Mutating a minibinder against TsaE

The binder covered a helical surface on TsaE, a tRNA threonylcarbamoyladenosine biosynthesis protein from a Gammaproteobacteria bacterium. On this surface, nonpolar and aromatic side chains lay among amides and acidic groups. All structures here were computed, and every change in binding reflects how a predictive model rated the interface, with nothing measured.

Target sequence: MNPSIILEKEKDTIKLGRKIAELLPKKYCGWMILLEGELGVGKTTLARAILGEFGHKGAVPSPTYTLVEPYDFPDGIIYHIDLYRVISLNEIEFLGWSDLYSGLMIIEWAEKFPALVNEADILIKLNYYSHGRACQLISISKRGSEILKSFKHDFFDLK

Starting binder sequence: SERDEIIEAAEEEYEEAARRGENTNGFLFFIRLLRAAARNPELFEEVLEAFVEFLERRREEAARR

In silico complex, binder last:
């Protein structure tokens, strides 16, 4: 079982996102990162921190309404995806999901669809804890496991 | 195995659609998920049910054209 990382303040969530972005490969197309947690727990903040480390400077609105938000970078494209309002695999197919493998996918609420979770590389669980958050980093794929072996927990409390 | 045979049938449907010049993204989506779920019977059935609904929707759309 992966230990919990304590995120006492929002800045810790931002630092986590930056560290995750640093671990990702230069050729990141086809990678899937899942963000799991309740509404307001910090999933979009974490996604924004990852996008920011790749160089994005503008707003990162929650994609709950738009479902898919693309972000272009010199090395590729990153899709920020929110499945909260999606109710079936057929709606996911209708979104053009197969085309999204052309970039890195950062997906909120994917746990609603176990078949998609099976295809992921890394799962990040965020939970409310005390006055802050707790986070678990879980590898799903072999390449996800290799990346997470490099993750250093020195800054964060472990439980 | 029975799930392997189902996947092969889905691949044949994909190939037929491709030969007809039809959009195949839906087939690729479901075939990918069926293959990934091949060792998990409960998950495979869930994906298969969604694939059958996809095929039904395609057939209905073709009938309207």
């Amino acid at each position: 079982m992966n230990p919990s990382i304590i995120l006492e303040k929002e800045k810790d969530t931002i630092k986590l996102g930056r560290k995750i972005a640093e671990l990702l490969p230069k050729k990141y197309c086809g990678w899937m990162i899942l963000l799991e947690g309740e509404l307001g727990v910090g999933k979009t903040t974490l996604a924004r921190a990852i996008l920011g480390e790749f160089g994005h400077k503008g707003a990162v609105p929650s994609p709950t309404y738009t479902l898919v938000e693309p972000y272009d970078f010199p090395d590729g494209i990153i899709y920020h995806i929110d499945l909260y309002r999606v109710i079936s695999l057929n709606e996911i197919e209708f979104l053009g999901w197969s085309d999204l493998y052309s970039g890195l996918m950062i997906i909120e609420w994917a746990e609603k669809f176990p078949a998609l979770v099976n295809e992921a590389d890394i799962l990040i669980k965020l939970n409310y804890y005390s006055h802050g958050r707790a986070c678990q980093l879980i590898s799903i794929s072999k390449r996800g496991s290799e990346i997470l072996k490099s993750f250093k927990h020195d800054f964060f409390d472990l439980k | 195995s029975e799930r392997d045979e189902i996947i092969e049938a889905a691949e044949e449907e994909y190939e037929e659609a491709a030969r007809r010049g039809e959009n195949t993204n839906g087939f690729l989506f479901f075939i990918r998920l069926l293959r990934a779920a091949a060792r998990n019977p409960e998950l495979f059935e869930e994906v298969l049910e969604a694939f059958v609904e996809f095929l039904e929707r395609r057939r209905e759309e073709a009938a309207r054209r």

The binder had 65 residues, so any higher residue number below belongs to the target. From the binder's second helix, Phe29 lay against Leu89, Ile92, Glu93 and Trp97, and Phe30 against Glu93. Arg32 reached Tyr101 and Glu119, Leu33 met Ala115 and Leu116, and Ala36 made a backbone hydrogen bond to Asn118. From the third helix, Leu43 rested on Pro114 and Ala115, while Ala50, Glu53, Phe54 and Arg57 gathered around Leu89, Asn90 and Glu93.

Each mutant was made from the incumbent, the best design up to that point, and compared with it.

1. For V47Y, the prediction was much weaker binding. Val47, in the third helix, had only grazed the target's Leu89 and Ala115. Tyrosine packed against both and hydrogen-bonded to the backbone of Ala115, and Phe30 gained contact with Leu89 and Asn90. However, Leu33 lost Leu116 and Leu43 lost Ala115. The large ring probably made its contacts at the expense of the surrounding fit, and valine was kept.

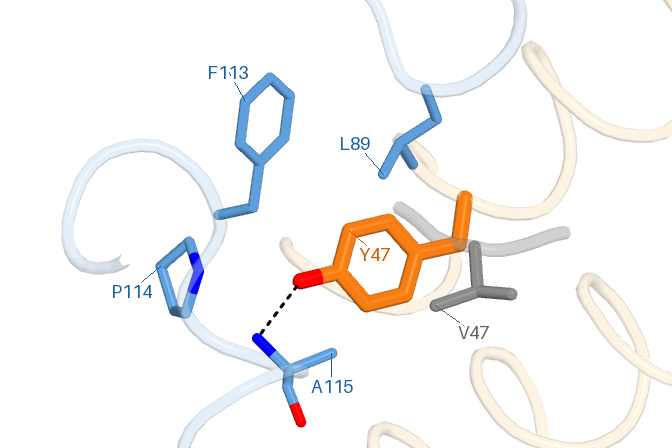
V47Y near Leu89, Phe113, Pro114 and Ala115, with the old side chain in gray, the new one in orange and target residues in blue. In every panel, a dashed line is a polar contact in that particular model; a bond that most other predictions lack is treated as absent in the text.

2. Predicted affinity after L43I improved. Leucine at this third-helix position had covered the target's Pro114 and Ala115. Isoleucine kept both and added Asn118, while the binder's Leu33 gained contact with Glu119. The two isomers differ in where they branch, so shape, more than size, presumably suited this patch. The mutant became the incumbent.

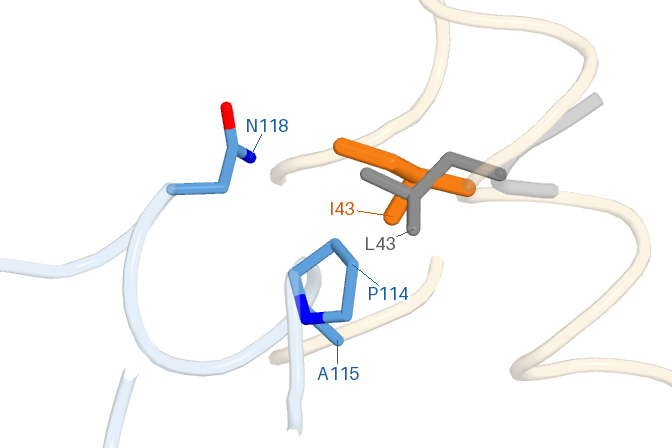
L43I beside the target's Pro114, Ala115 and Asn118.

3. L28K seemed, in the model, to hurt binding. Leucine and lysine alike only brushed the target's Ser98 from the second helix, and the one new contact, between Phe30 and Asn90, did not explain the decline. Leucine may have mattered to the binder's own packing, and it stayed.

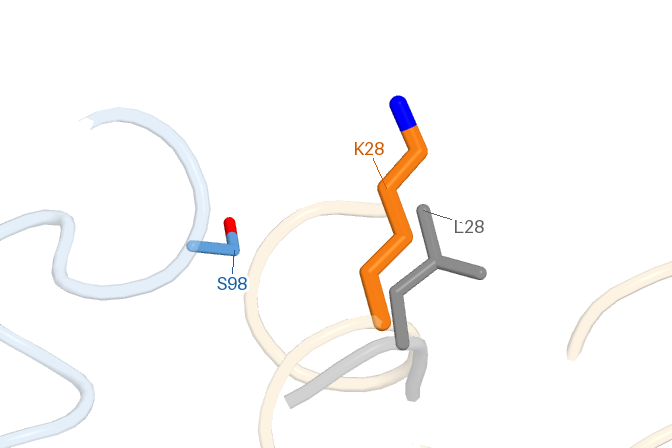
L28K and the target's Ser98.

4. When R32K was introduced, the computed verdict was impairment. Arg32, in the second helix, had packed against the target's Tyr101 and Glu119, with a hydrogen bond to the first and a salt bridge to the second. Lysine kept the salt bridge and the packing on Tyr101 but lost the rest, and Ile43 let go of Asn118. Positive charge alone apparently could not replace arginine's broad guanidinium group.

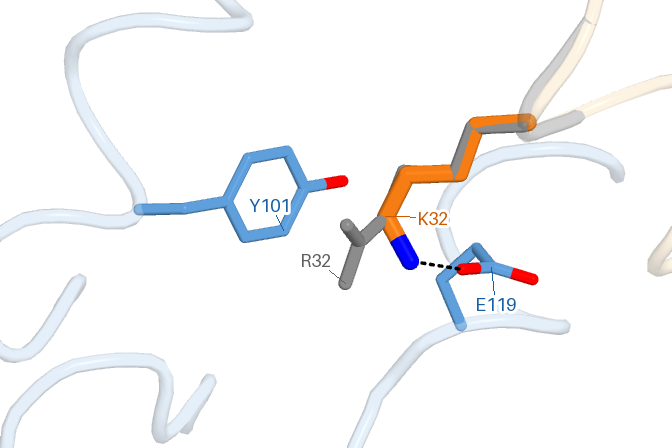
R32K beside the target's Tyr101 and Glu119.

5. All told, the I43F mutant was expected to bind far more weakly. Isoleucine had fitted against the target's Pro114, Ala115 and Asn118, whereas with phenylalanine the model could not place the binder reliably. There were thus no new contacts from which to read a cause, and Ile43 remained.

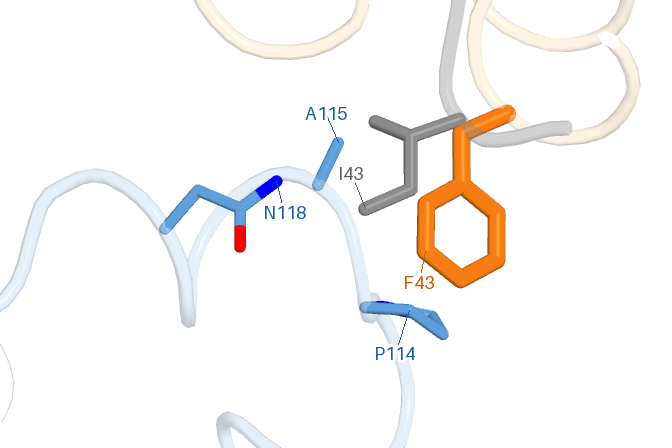
I43F with the target's Pro114, Ala115 and Asn118.

6. According to the prediction, A50S made the binder about as good as before at holding the target. Both residues, in the third helix, packed against the target's Leu89 and made a backbone hydrogen bond to Asn90. Serine was apparently small enough to fit, but its hydroxyl found no new partner, and alanine was retained.

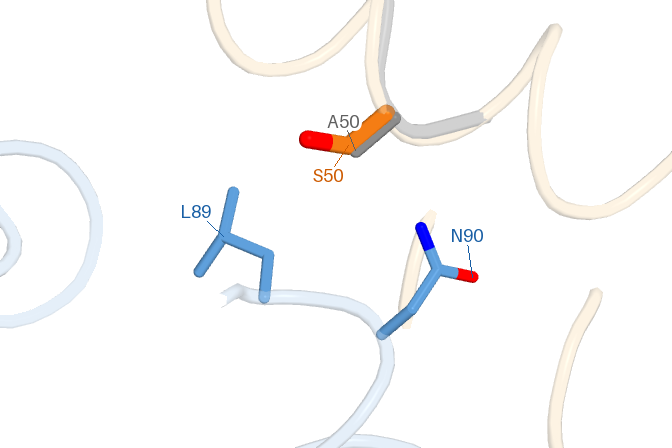
A50S beside the target's Leu89 and Asn90.

7. For R57F, the forecast was much worse binding. From the third helix, Arg57 had hydrogen-bonded to the target's Asn90 and formed a salt bridge with Glu93. The mutant yielded no trustworthy arrangement of the two proteins. A phenyl ring can supply neither interaction, which plausibly accounted for the loss.

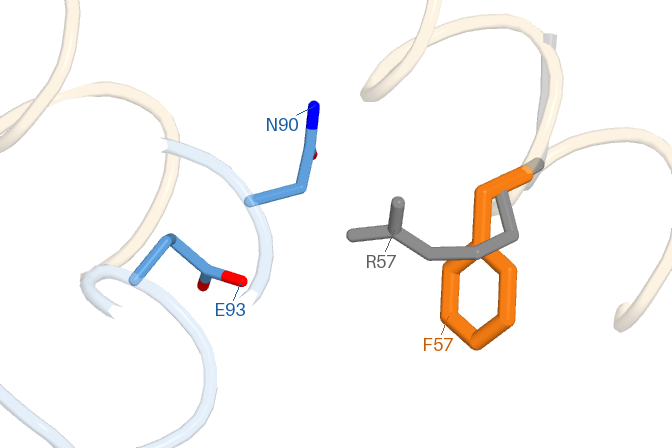
R57F near the target's Asn90 and Glu93, with the mutant laid onto the earlier design's pose.

8. Modelled affinity after R32Q fell sharply. Arginine's contacts with the target's Tyr101 and Glu119 gave way to a complex too uncertain to interpret. Glutamine can donate hydrogen bonds, but it is shorter and uncharged, and it may have been unable to span the two residues.

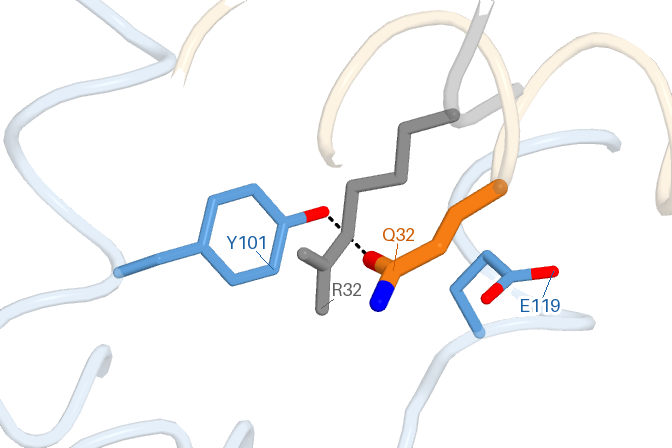
R32Q with the target's Tyr101 and Glu119.

9. R32M appeared in the calculation to hurt binding badly, and again no dependable pose emerged. Methionine resembles the long, flexible stem of arginine without its polar head. That stem alone seemed a poor match for the hydroxyl of the target's Tyr101 and the carboxylate of Glu119, so Arg32 stayed.

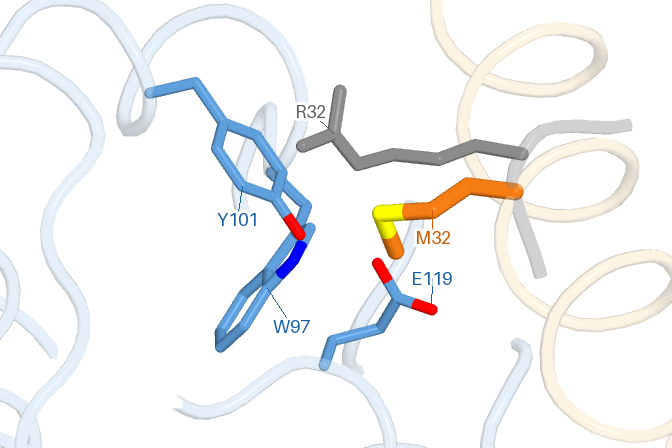
R32M among the target's Trp97, Tyr101 and Glu119.

10. With A36G+A37S, the predicted verdict was improvement. In the second helix, Gly36 kept alanine's backbone hydrogen bond to the target's Asn118 but gave up its packing on Glu119. Ser37, like Ala37, only skimmed Asn118. Removing a methyl group may have eased the helix's approach, but the contacts showed no clear cause, and neither mutation could be credited separately. Both were carried into the new incumbent.

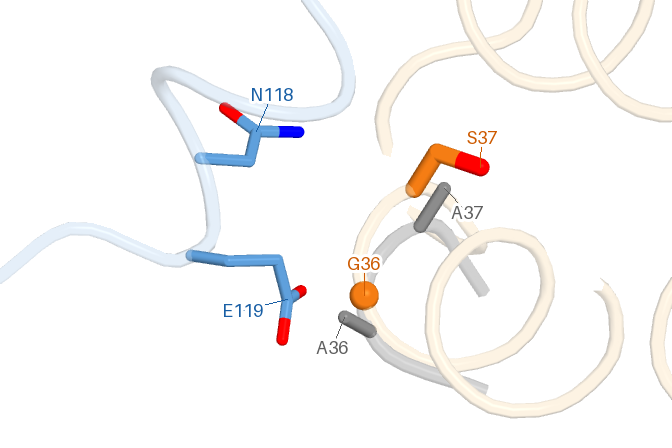
A36G+A37S beside the target's Asn118 and Glu119.

11. On balance, the R57Q mutant was computed to bind much more weakly. In this incumbent, Arg57 hydrogen-bonded to the target's Asn90. Glutamine lost that bond and made only glancing contact with Phe94. Since a neutral amide had fared as poorly as an aromatic ring, the position probably needed arginine's reach, its charge or both.

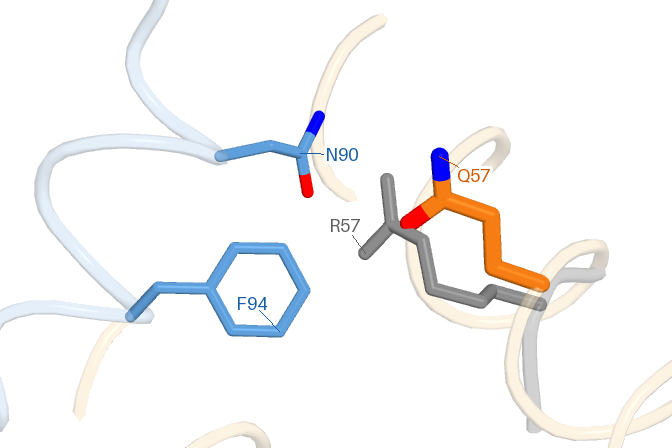
R57Q near the target's Asn90 and Phe94.

12. By the model's account, L28Q+F29Y made the binder far worse at holding the target, and left its placement unresolved. Leu28 had been marginal to the interface, near the target's Ser98, whereas Phe29 had nestled among Leu89, Ile92, Glu93 and Trp97. An added hydroxyl could be costly in such largely nonpolar surroundings. Yet L28K had also been unfavorable, so the blame could not be assigned to tyrosine alone.

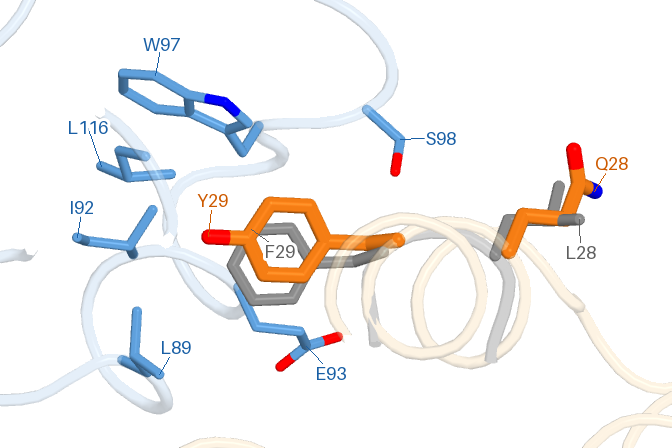
L28Q+F29Y near the target's Leu89, Ile92, Glu93, Trp97 and Ser98, with the mutant laid onto the earlier design's pose.

13. For R32L, the likely result in the model was weaker binding. Arg32 had packed on the target's Tyr101 and formed a salt bridge with Glu119. Leucine packed against both but had no charge to offer. It cost less than glutamine or methionine had, although against a different incumbent. Taken with lysine, this suggested that the site favored arginine's combination of shape and charge.

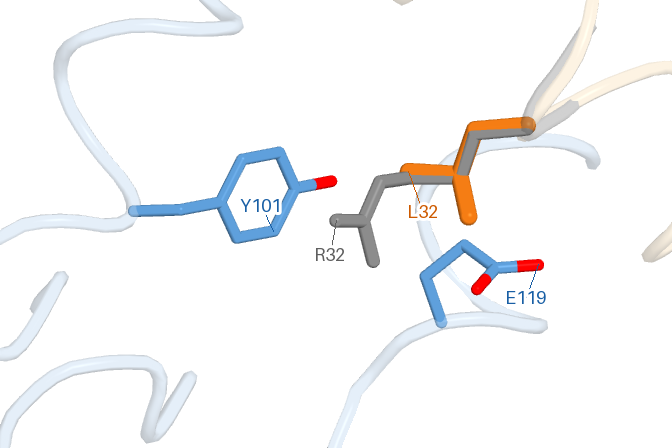
R32L beside the target's Tyr101 and Glu119.

14. Predicted affinity after I43W was essentially unchanged. Isoleucine had been resting on the target's Pro114 and Ala115, and tryptophan exchanged Ala115 for Asn118. Elsewhere, the binder's Leu33 lost Ala115 and its Asn25 gained Ser98, so the changes may have cancelled. Tolerance of so large a ring argued against bulk alone as the explanation for I43F. Isoleucine was kept.

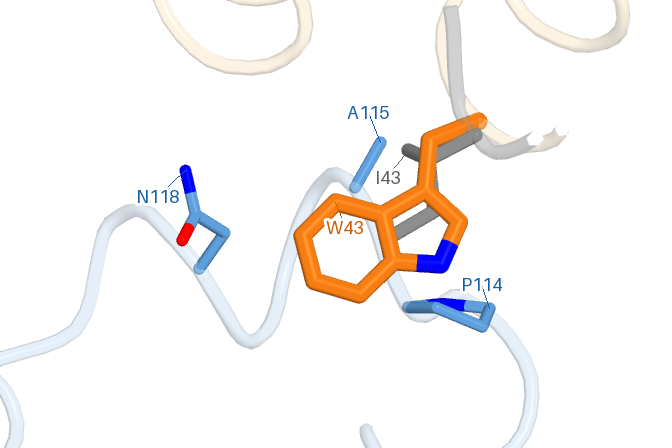
I43W with the target's Pro114, Ala115 and Asn118.

15. I43V seemed to matter little for modelled binding. Valine, branched like isoleucine but one carbon shorter, still covered the target's Pro114 and Ala115, although Gly36 lost its backbone hydrogen bond to Asn118. The smaller side chain apparently sufficed for this patch, but it did not displace the incumbent.

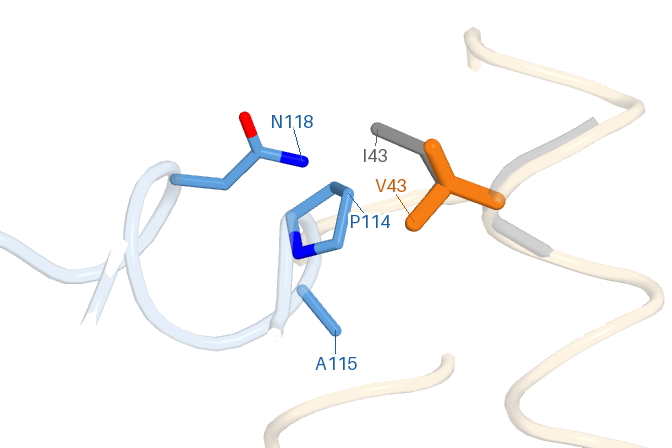
I43V with the target's Pro114, Ala115 and Asn118.

16. Once E46Q was introduced, the calculation pointed to impairment. Glu46, in the third helix, had lightly touched the target's Leu89 and Pro114, and glutamine brushed only Leu89. The bond from Gly36 to Asn118 also disappeared, but it had done so in I43V without evident cost. The contacts therefore left the decline largely unexplained, and glutamate remained.

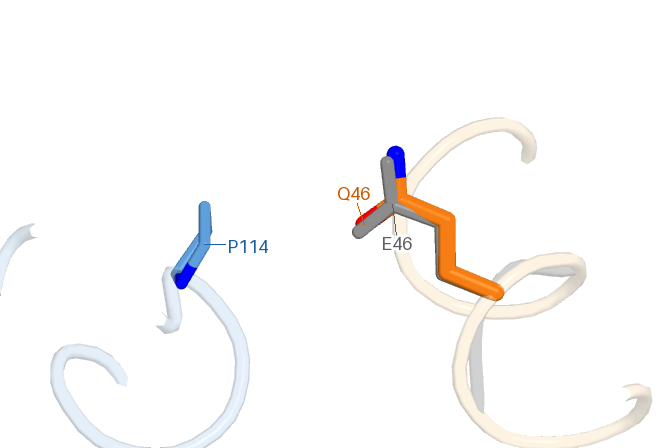
E46Q near the target's Pro114.

17. Overall, the N40Q mutant was predicted to bind more strongly. Asn40, in the loop between the second and third helices, had made no consistent contact with the target. Glutamine hydrogen-bonded to Asn118, and the binder's Asn25 gained packing on Ser98. One extra methylene group probably brought the same amide chemistry within reach of a partner. This mutant became the incumbent.

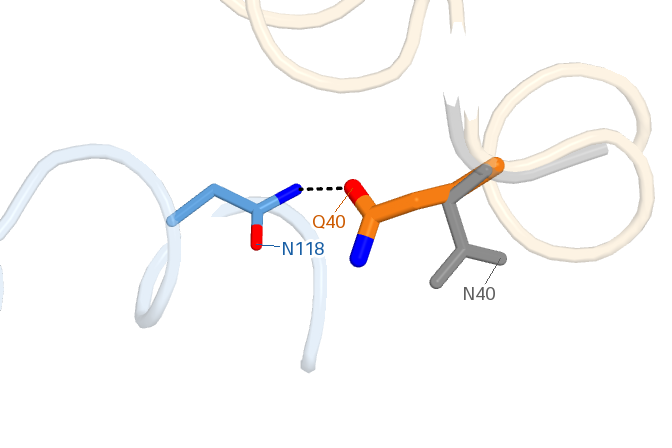
N40Q beside the target's Asn118.

18. According to the prediction, N25R+F29L left the binder much less able to hold the target. In the second helix, Arg25 replaced asparagine's hydrogen bond to the target's Asp99 with a salt bridge, and kept the backbone bond to Ser98 while losing the packing there. Leu29 retained phenylalanine's contacts with Ile92, Glu93, Trp97 and Ser98 but no longer reached Leu89, and Leu33 lost Glu119. An underfilled nonpolar site was a plausible cause, although neither mutation was tested alone. Neither was kept.

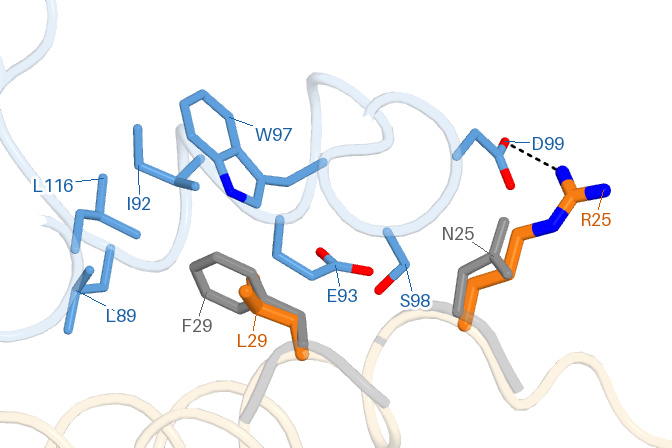
N25R+F29L among the target's Leu89, Ile92, Glu93, Trp97, Ser98 and Asp99.

19. For L48Y, the expectation from the model was little or no change in binding. Neither leucine nor tyrosine at this third-helix position made lasting contact with the target. The ring presumably lay clear of the interface, and the incumbent stood.

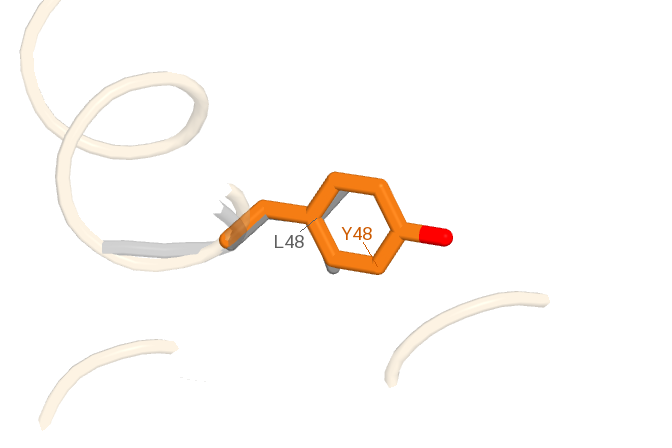
L48Y, with no target residue close enough to be drawn.

The best design was mutant 17, which carried A36G+A37S+N40Q+L43I. It was predicted to bind far better than the starting design, and its interface was modelled with confidence.

Final binder sequence: SERDEIIEAAEEEYEEAARRGENTNGFLFFIRLLRGSARQPEIFEEVLEAFVEFLERRREEAARR

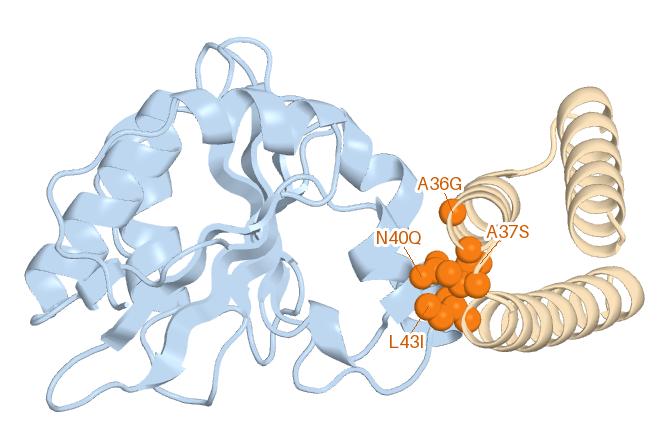
The whole final complex, with the target in pale blue, the binder in pale orange and the side chains that differ from the start as orange spheres.

The predictions favored a binder with a nonpolar center and well-placed polar groups around it. Phe29 covered the target's Leu89, Ile92, Glu93 and Trp97, supported by Phe30 and Phe54 on Glu93 and by Leu33 on Ala115, Leu116 and Glu119. Both mutants that altered Phe29 fared badly, though each carried a second mutation. Over the target's Pro114 and Ala115, position 43 did better with isoleucine than with leucine, tolerated valine and tryptophan, and fared poorly with phenylalanine. Beside Leu89, small residues served at position 50.

At the polar margins, the model preferred arginine at position 32, facing Tyr101 and Glu119, and at position 57, facing Asn90 and Glu93, over every replacement tried. Glu53 also bonded to Asn90, and Asn25 to Ser98 and Asp99. Near the target's Asn118, it favored the Gly36 and Ser37 pair and a glutamine long enough to reach from loop position 40.

The changes to avoid, on these predictions, were replacing either arginine, putting tyrosine at position 47, and assuming that lightly engaged residues such as Leu28 and Glu46 were free to vary. A new hydrogen bond or salt bridge did not ensure a predicted gain when existing packing was lost along with it.